A leucine in a loop near the C-terminus, next to a methionine, offers a greasy handhold on an otherwise largely polar site of 5-formyltetrahydrofolate cyclo-ligase from Agrilactobacillus. The binder is a 67-residue minibinder with two helices. All structures and binding outcomes here are computed, and none has been measured.

Target sequence: MDKVTFRKQQIDRLVKFSKDDQKSQEEAQLTKAFYQLENFQNAETIGLTISQDIEFNTAPLIKAVQNLGKKVYVPRTLSNYQMTFLPYPADVADLEKSSFGIYEPKLIASQRLDPPDLVVVPGIAFSKDGHYRIGFGAGYYDRYLNRYQPHTTAFVLSPMLYDEPQWPVSMLDVPVEDILTV

Starting binder: DELEEKQERNNELWEQLSEFSERQMEEFKENGASGEEVAAHRRFMKKALKALLAADPALEAEDFAQQ

The two are predicted to dock like this:
Amino acid sequence: MDKVTFRKQQIDRLVKFSKDDQKSQEEAQLTKAFYQLENFQNAETIGLTISQDIEFNTAPLIKAVQNLGKKVYVPRTLSNYQMTFLPYPADVADLEKSSFGIYEPKLIASQRLDPPDLVVVPGIAFSKDGHYRIGFGAGYYDRYLNRYQPHTTAFVLSPMLYDEPQWPVSMLDVPVEDILTV
Amino acid sequence: DELEEKQERNNELWEQLSEFSERQMEEFKENGASGEEVAAHRRFMKKALKALLAADPALEAEDFAQQ
Repeated sequence: MDKVTFRKQQIDRLVKFSKDDQKSQEEAQLTKAFYQLENFQNAETIGLTISQDIEFNTAPLIKAVQNLGKKVYVPRTLSNYQMTFLPYPADVADLEKSSFGIYEPKLIASQRLDPPDLVVVPGIAFSKDGHYRIGFGAGYYDRYLNRYQPHTTAFVLSPMLYDEPQWPVSMLDVPVEDILTV
Repeated sequence: DELEEKQERNNELWEQLSEFSERQMEEFKENGASGEEVAAHRRFMKKALKALLAADPALEAEDFAQQ
């Protein structure tokens, strides 16, 4: 199945799942597993997304991770399909809304950290075989992971998990080091 | 400017390399592939990626900082 068709079908599945009480139950289980991850325990800096509705809800996680004494970094898109991580702001009013409708930190070059010690990678599907990931299609993380090669993990909600990739993969697709599953 | 043109060319090569590998991996999945065929593709991709990263101005600076 081509990536465009797969993404459409998968997003429809995730929209339906986002309305199910099971989503928050799975998020609680995945968060517990995340705290037990050696790469999380050893990390001082954590890269997280500012999530959208169908994704793992990162809003409460950002606060919880900060309360554990770790520094949270979030992505900002740059030109040419590049991105950088910057501190999550103390005042959320300092977030800027991109032309794509996502919230991003202000670009302050002296505050960039590429890469954080652990990057939580977003995606709409993940495979048990090979730990492959498919995202929303822009390719920012694919370039980032190849360039900086951070430690990686992902929160894999049950409708995101497949035994093997149902989409085309390439050798440039960086496997996710640890996939967290229910 | 000249830096922007290099970045655009680098991104174009990235896309071409990615599409090439997707097609090759798809063919391996559909038609089967020997371990040698897969290893040859992996060697080519590693070499191409290494050259691409060395030519990227941002990654060049990153590589230099790690030395």

That leucine is the target's L172, and it starts out against binder residues W14 and L17 of helix 1 and M45 and L49 of helix 2. Below, residues belong to the binder unless marked as the target's. Each mutant is made from, and compared with, the best design so far.

## Mutant 1

S21G + L53N + E62K is predicted to bind much more weakly, with no reliable pose. S21 had hydrogen-bonded to the backbone of target M171, and L53 had rested against target R147, while E62 had no regular partner. Glycine removes a hydroxyl and loosens helices, and asparagine gives up nonpolar surface, so either could be responsible.

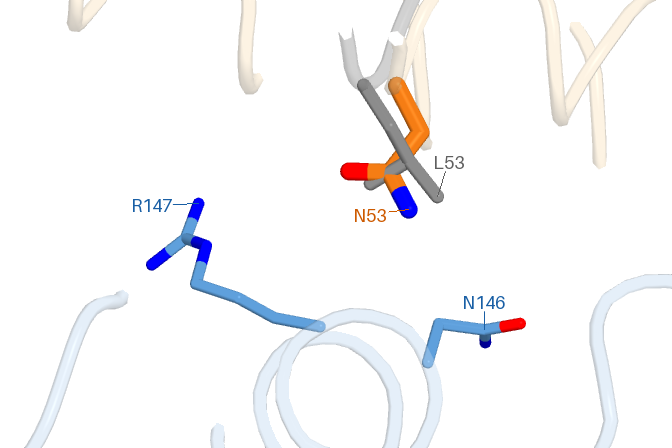
L53N overlaid on the earlier pose near target N146 and R147, with the old side chain gray, the new one orange and target residues blue. Here and below, any dashes link polar atoms that lie close in one sampled model; the text counts only contacts that most of the models share.

## Mutant 2

E15Y + E22L + L49I is predicted to destabilize the complex. In helix 1, L22 reaches target P168 but cannot keep glutamate's salt bridge to target K3, and Y15 only grazes the target. I49 still meets target L172, though M45 no longer does. Lost charge pairing or disturbed packing may explain the drop.

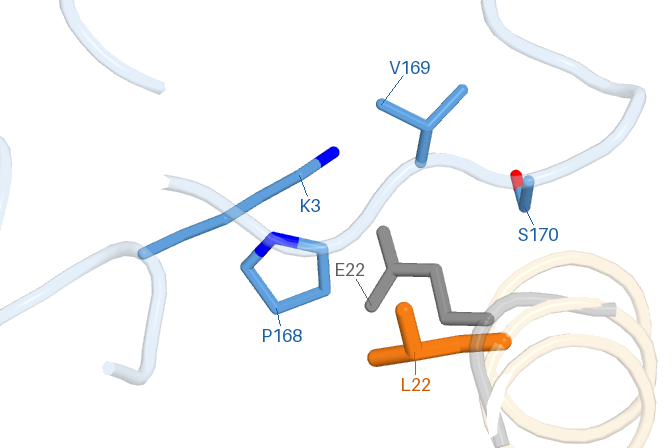
E22L with target K3, P168, V169 and S170.

## Mutant 3

E5R + H41F leaves predicted binding about the same. Position 5 stays off the interface, and F41 lies against target M171 as histidine did, suggesting that either ring suits the methionine. Neither change is kept.

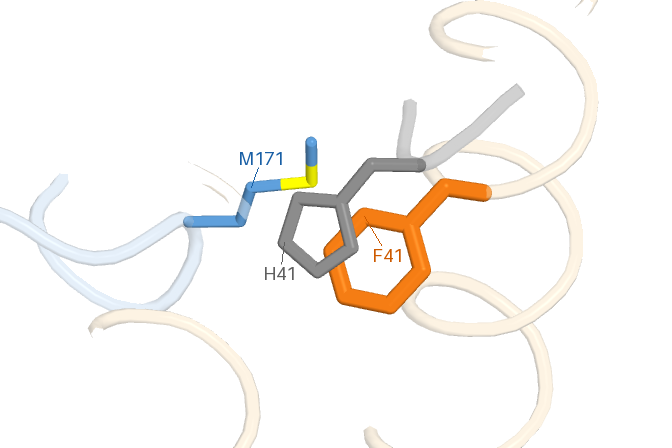
H41F beside target M171.

## Mutant 4

With N11R + W14R, predicted binding is far weaker and no dependable pose emerges. W14 had covered target D142, R143 and L172, whereas N11 only brushed target N80 and R143. Losing the broad indole ring and bringing positive charges toward a target arginine are both plausible causes.

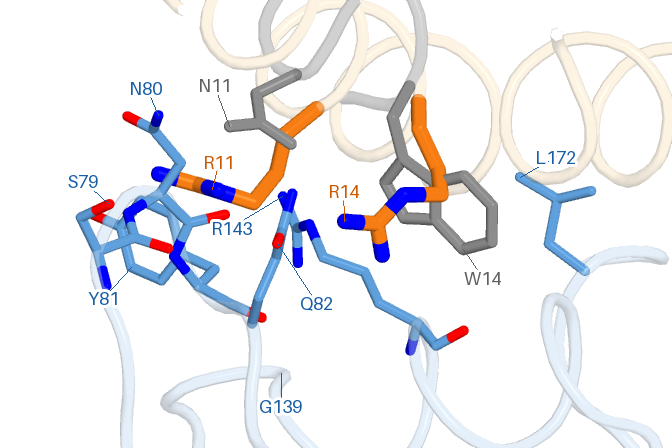
N11R and W14R overlaid on the earlier pose, near target N80, Y81, R143 and L172.

## Mutant 5

E22D + E62H is predicted to bind more weakly. Aspartate keeps the charge but is one carbon shorter, and the salt bridge to target K3 disappears, along with S21's packing against target S170. Position 62 has no lasting contact either way, so reach at 22 is the likelier issue.

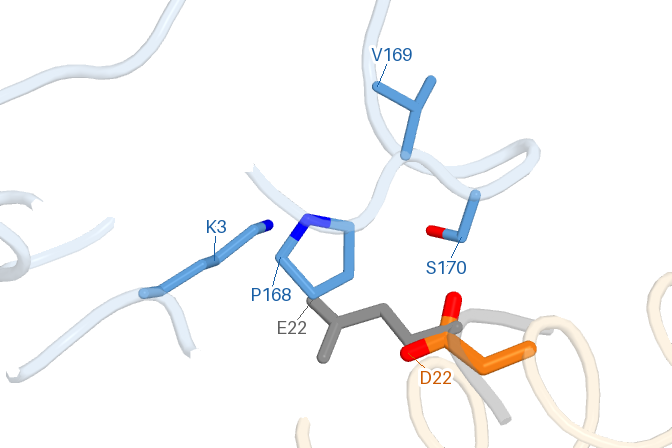
E22D with target K3, V169 and S170.

## Mutant 6

L17K + L49I is predicted to destabilize the complex severely, leaving its arrangement uncertain. Both leucines had touched target L172. Since a pose survives with L49I in mutant 2, suspicion falls on the lysine, which puts a charge into a nonpolar cluster.

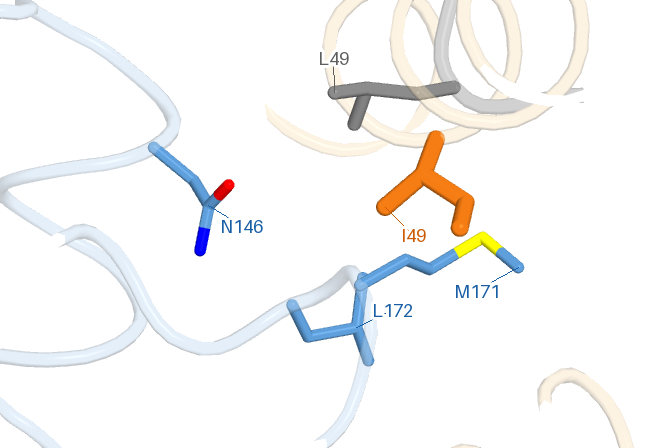
L49I with target N146, M171 and L172.

## Mutant 7

For E8Q + H41M, the prediction is much weaker binding. M41 loses histidine's contact with target M171, and the binder shifts, parting L17 from target L172 and breaking S21's hydrogen bond. Position 8 stays clear of the target. A flexible chain at 41 may brace the loop less well than a ring.

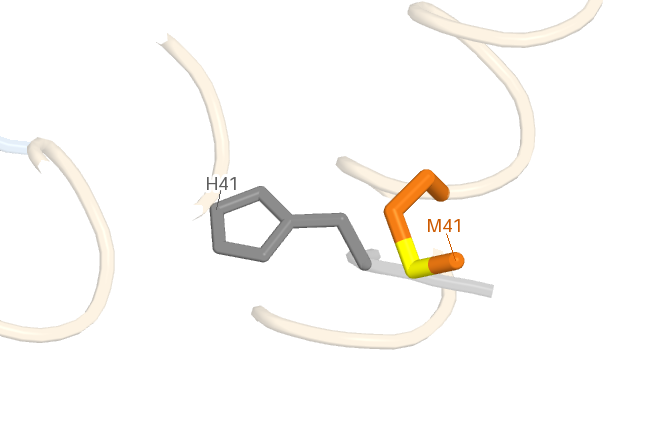
H41M, with the old binder overlaid on the new pose and no target residue near enough to draw.

## Mutant 8

L17S + M45Y is predicted to bind far more weakly and yields no trustworthy pose. L17 had met target L172, and M45 both target M171 and L172. Serine probably leaves a gap, while a rigid tyrosine may not fit where methionine did. Their effects cannot be separated.

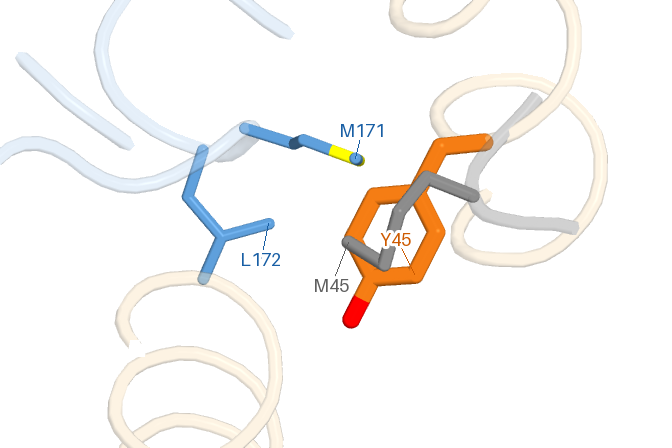
M45Y with target M171 and L172.

## Mutant 9

N11D + M45K is predicted to destabilize the complex greatly, with no convincing placement of the binder. N11 had made only glancing contact. Lysine resembles methionine in length, but burying its charge against target M171 and L172 is likely to be costly.

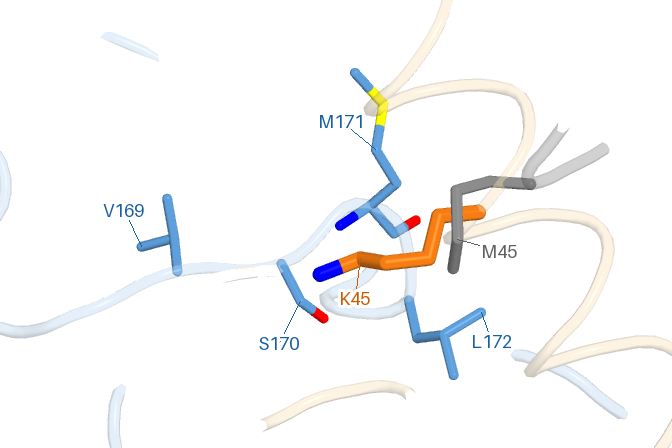
M45K overlaid on the earlier pose, near target M171 and L172.

## Mutant 10

R9A + E26Q makes essentially no difference to predicted binding. Neither helix 1 position engages the target consistently, before or after, which probably explains the tolerance. The starting design remains the best design so far.

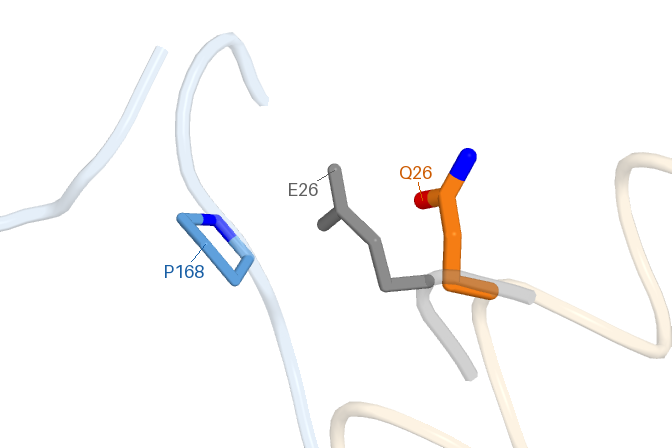
E26Q near target P168.

## Mutant 11

N11H + E22Y + F64M is predicted to bind more tightly, and all three changes carry forward. H11 sets its ring against target Y81, Y22 trades the salt bridge for contact with target P168, and M64, near the end of helix 2, reaches target L107. Q7 and N10 also pick up hydrogen bonds. The broader interface may outweigh the lost charge pair, but no single change can be credited.

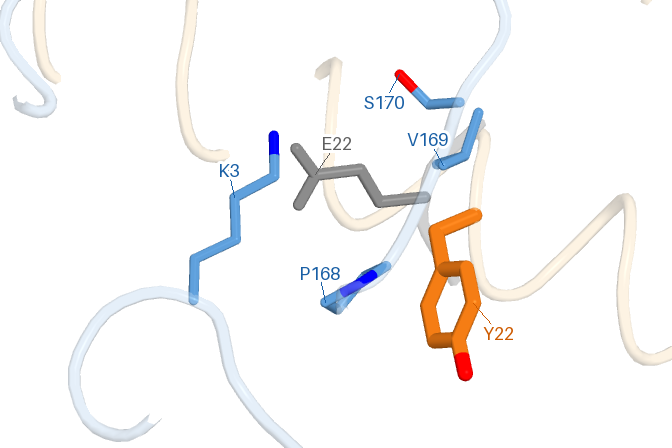
E22Y with target K3, P168 and S170.

## Mutant 12

K47G + P57V is predicted to stabilize the complex and becomes the best design so far. G47 makes no regular contact, and V57 only skims target R147. Elsewhere, H11 gains a hydrogen bond to target R143 and S18 meets target L172. Removing proline may let helix 2 settle differently, but the changed residues' own contacts do not explain the gain.

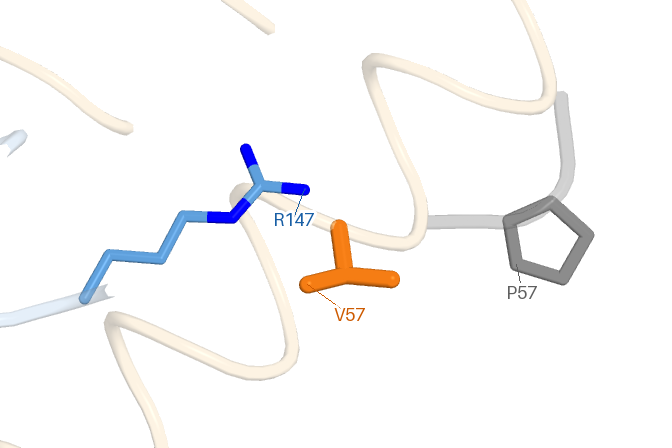
P57V near target R147, with the old binder overlaid on the new pose.

## Mutant 13

After S18T + Y22H, predicted binding is about unchanged. H22 lies against target P168 as tyrosine did. T18 loses serine's hydrogen bond to target S170, which hints that this bond is dispensable. Neither change is kept.

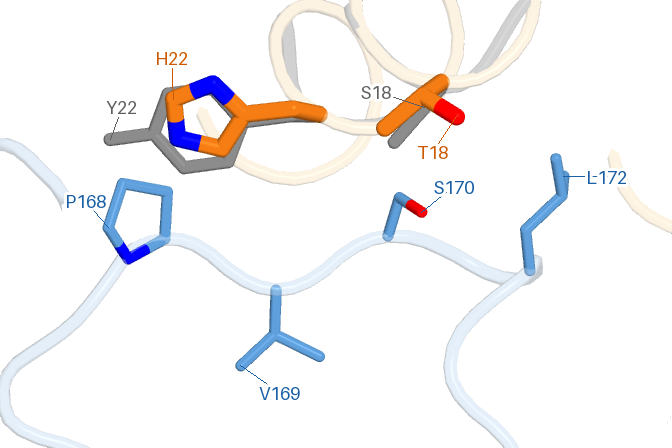
S18T and Y22H with target P168, S170 and L172.

## Mutant 14

L49M + E60R is predicted to bind much more weakly. M49 keeps leucine's contacts with target N146 and L172. E60, however, had formed salt bridges with target R112 and R147, and R60 loses them and sits near the like charge of target R112. The charge reversal is the probable cause.

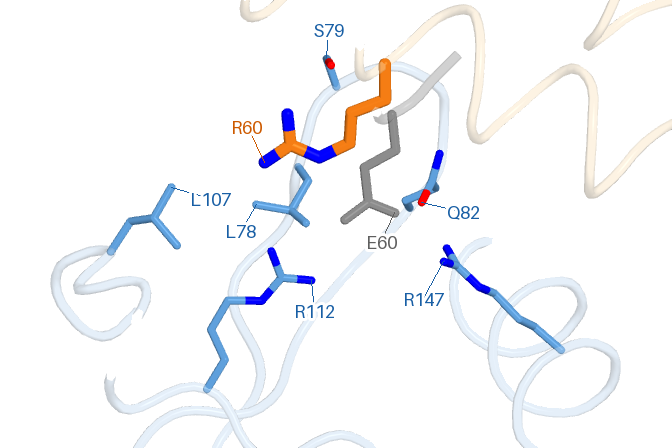
E60R with target L78, R112 and R147.

## Mutant 15

D56N + D63F has little net effect on predicted binding and is not kept. N56 still hydrogen-bonds to target N80 but lacks aspartate's salt bridge to target R143. F63 exchanges a hydrogen bond to target S79 for packing against target L78 and S79, while M45 and L49 slip off target L172. Gains and losses may cancel.

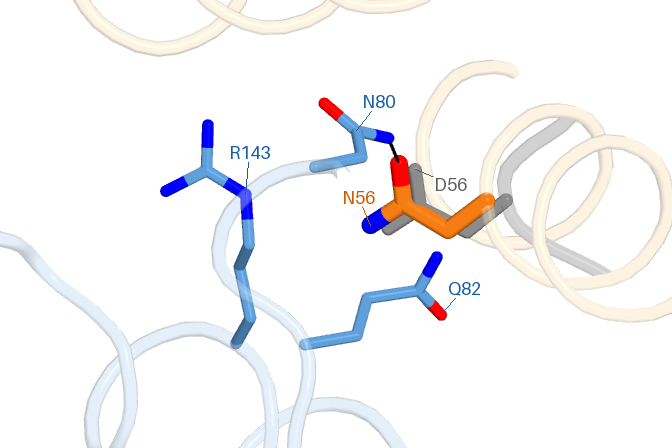
D56N with target N80, Q82 and R143.

## Mutant 16

H11M + L53S + V57Q is predicted to destabilize the complex sharply, and no credible pose remains. Methionine cannot reproduce H11's hydrogen bond to target R143 or its ring against target Y81. Serine is probably too small to replace L53 against target N146 and R147. V57 had been marginal, but the blame cannot be divided.

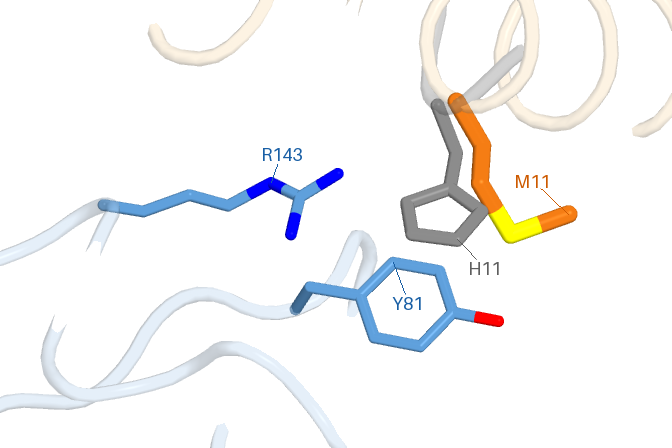
H11M with target Y81 and R143.

## Mutant 17

Q7M + Y22E is predicted to bind more tightly, and both changes are kept. M7 gives up a hydrogen bond to target S79 and lies along target S79 and N80. The restored E22 regains the salt bridge to target K3 while touching target P168 and S170, so it appears to offer both charge pairing and packing. Either change could supply the gain.

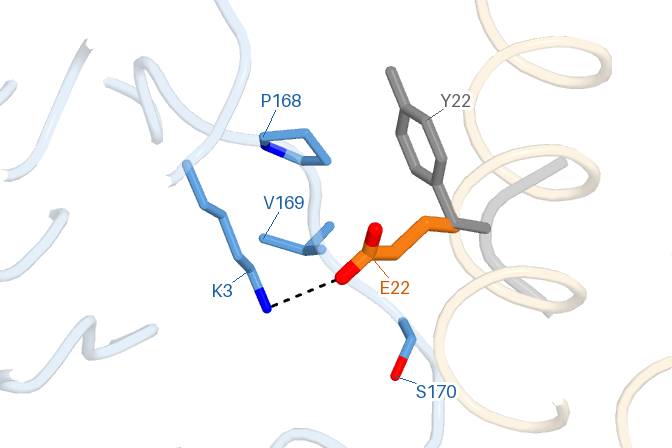
Y22E with target K3, P168 and S170.

## Mutant 18

With S21K + D63Y, the binder is predicted to bind far more weakly. K21 loses serine's contact with target S170 and its hydrogen bond to target M171, and M25 comes off that methionine too. Y63 packs much as phenylalanine did in mutant 15, which points to lysine being too long for this close approach.

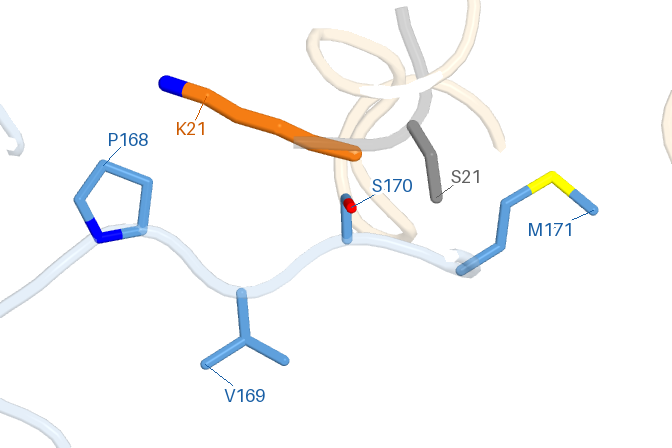
S21K with target S170 and M171.

## The resulting design

Mutant 17 is the best overall and is predicted to bind much more tightly than the start, with a confidently modelled interface. It carries Q7M + N11H + K47G + P57V + F64M.

Final binder: DELEEKMERNHELWEQLSEFSERQMEEFKENGASGEEVAAHRRFMKGALKALLAADVALEAEDMAQQ

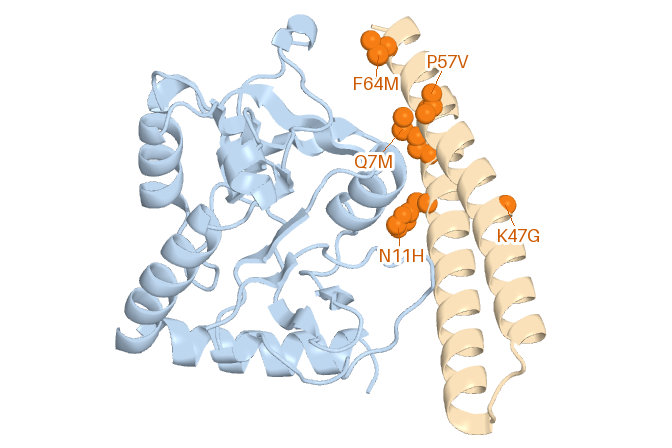
The final complex, with the target pale blue, the binder pale orange and side chains that differ from the start as orange spheres.

## What this target wants

The predictions favor a nonpolar cradle for target M171 and L172, built from W14, L17, M25, M45 and L49, with a histidine or phenylalanine ring at 41. Beside it, they favor a small hydrogen-bonding serine at 21 and a leucine at 53 against target N146 and R147.

Around this core, the favored design answers the target's positive charges with acids: E22 reaches target K3, E60 pairs with target R112 and R147, and D56 with target R143, although asparagine is tolerated at 56 alongside D63F. H11 and M7 extend the interface to the target's S79 to Y81 stretch.

Most changes were tested in groups, so individual rules remain inferences. The predictions argue against positive charge at 14, 17, 45 or 60, glycine or lysine at 21, small polar residues at 17 or 53, methionine at 41, and an acid at 22 too short to reach its partner.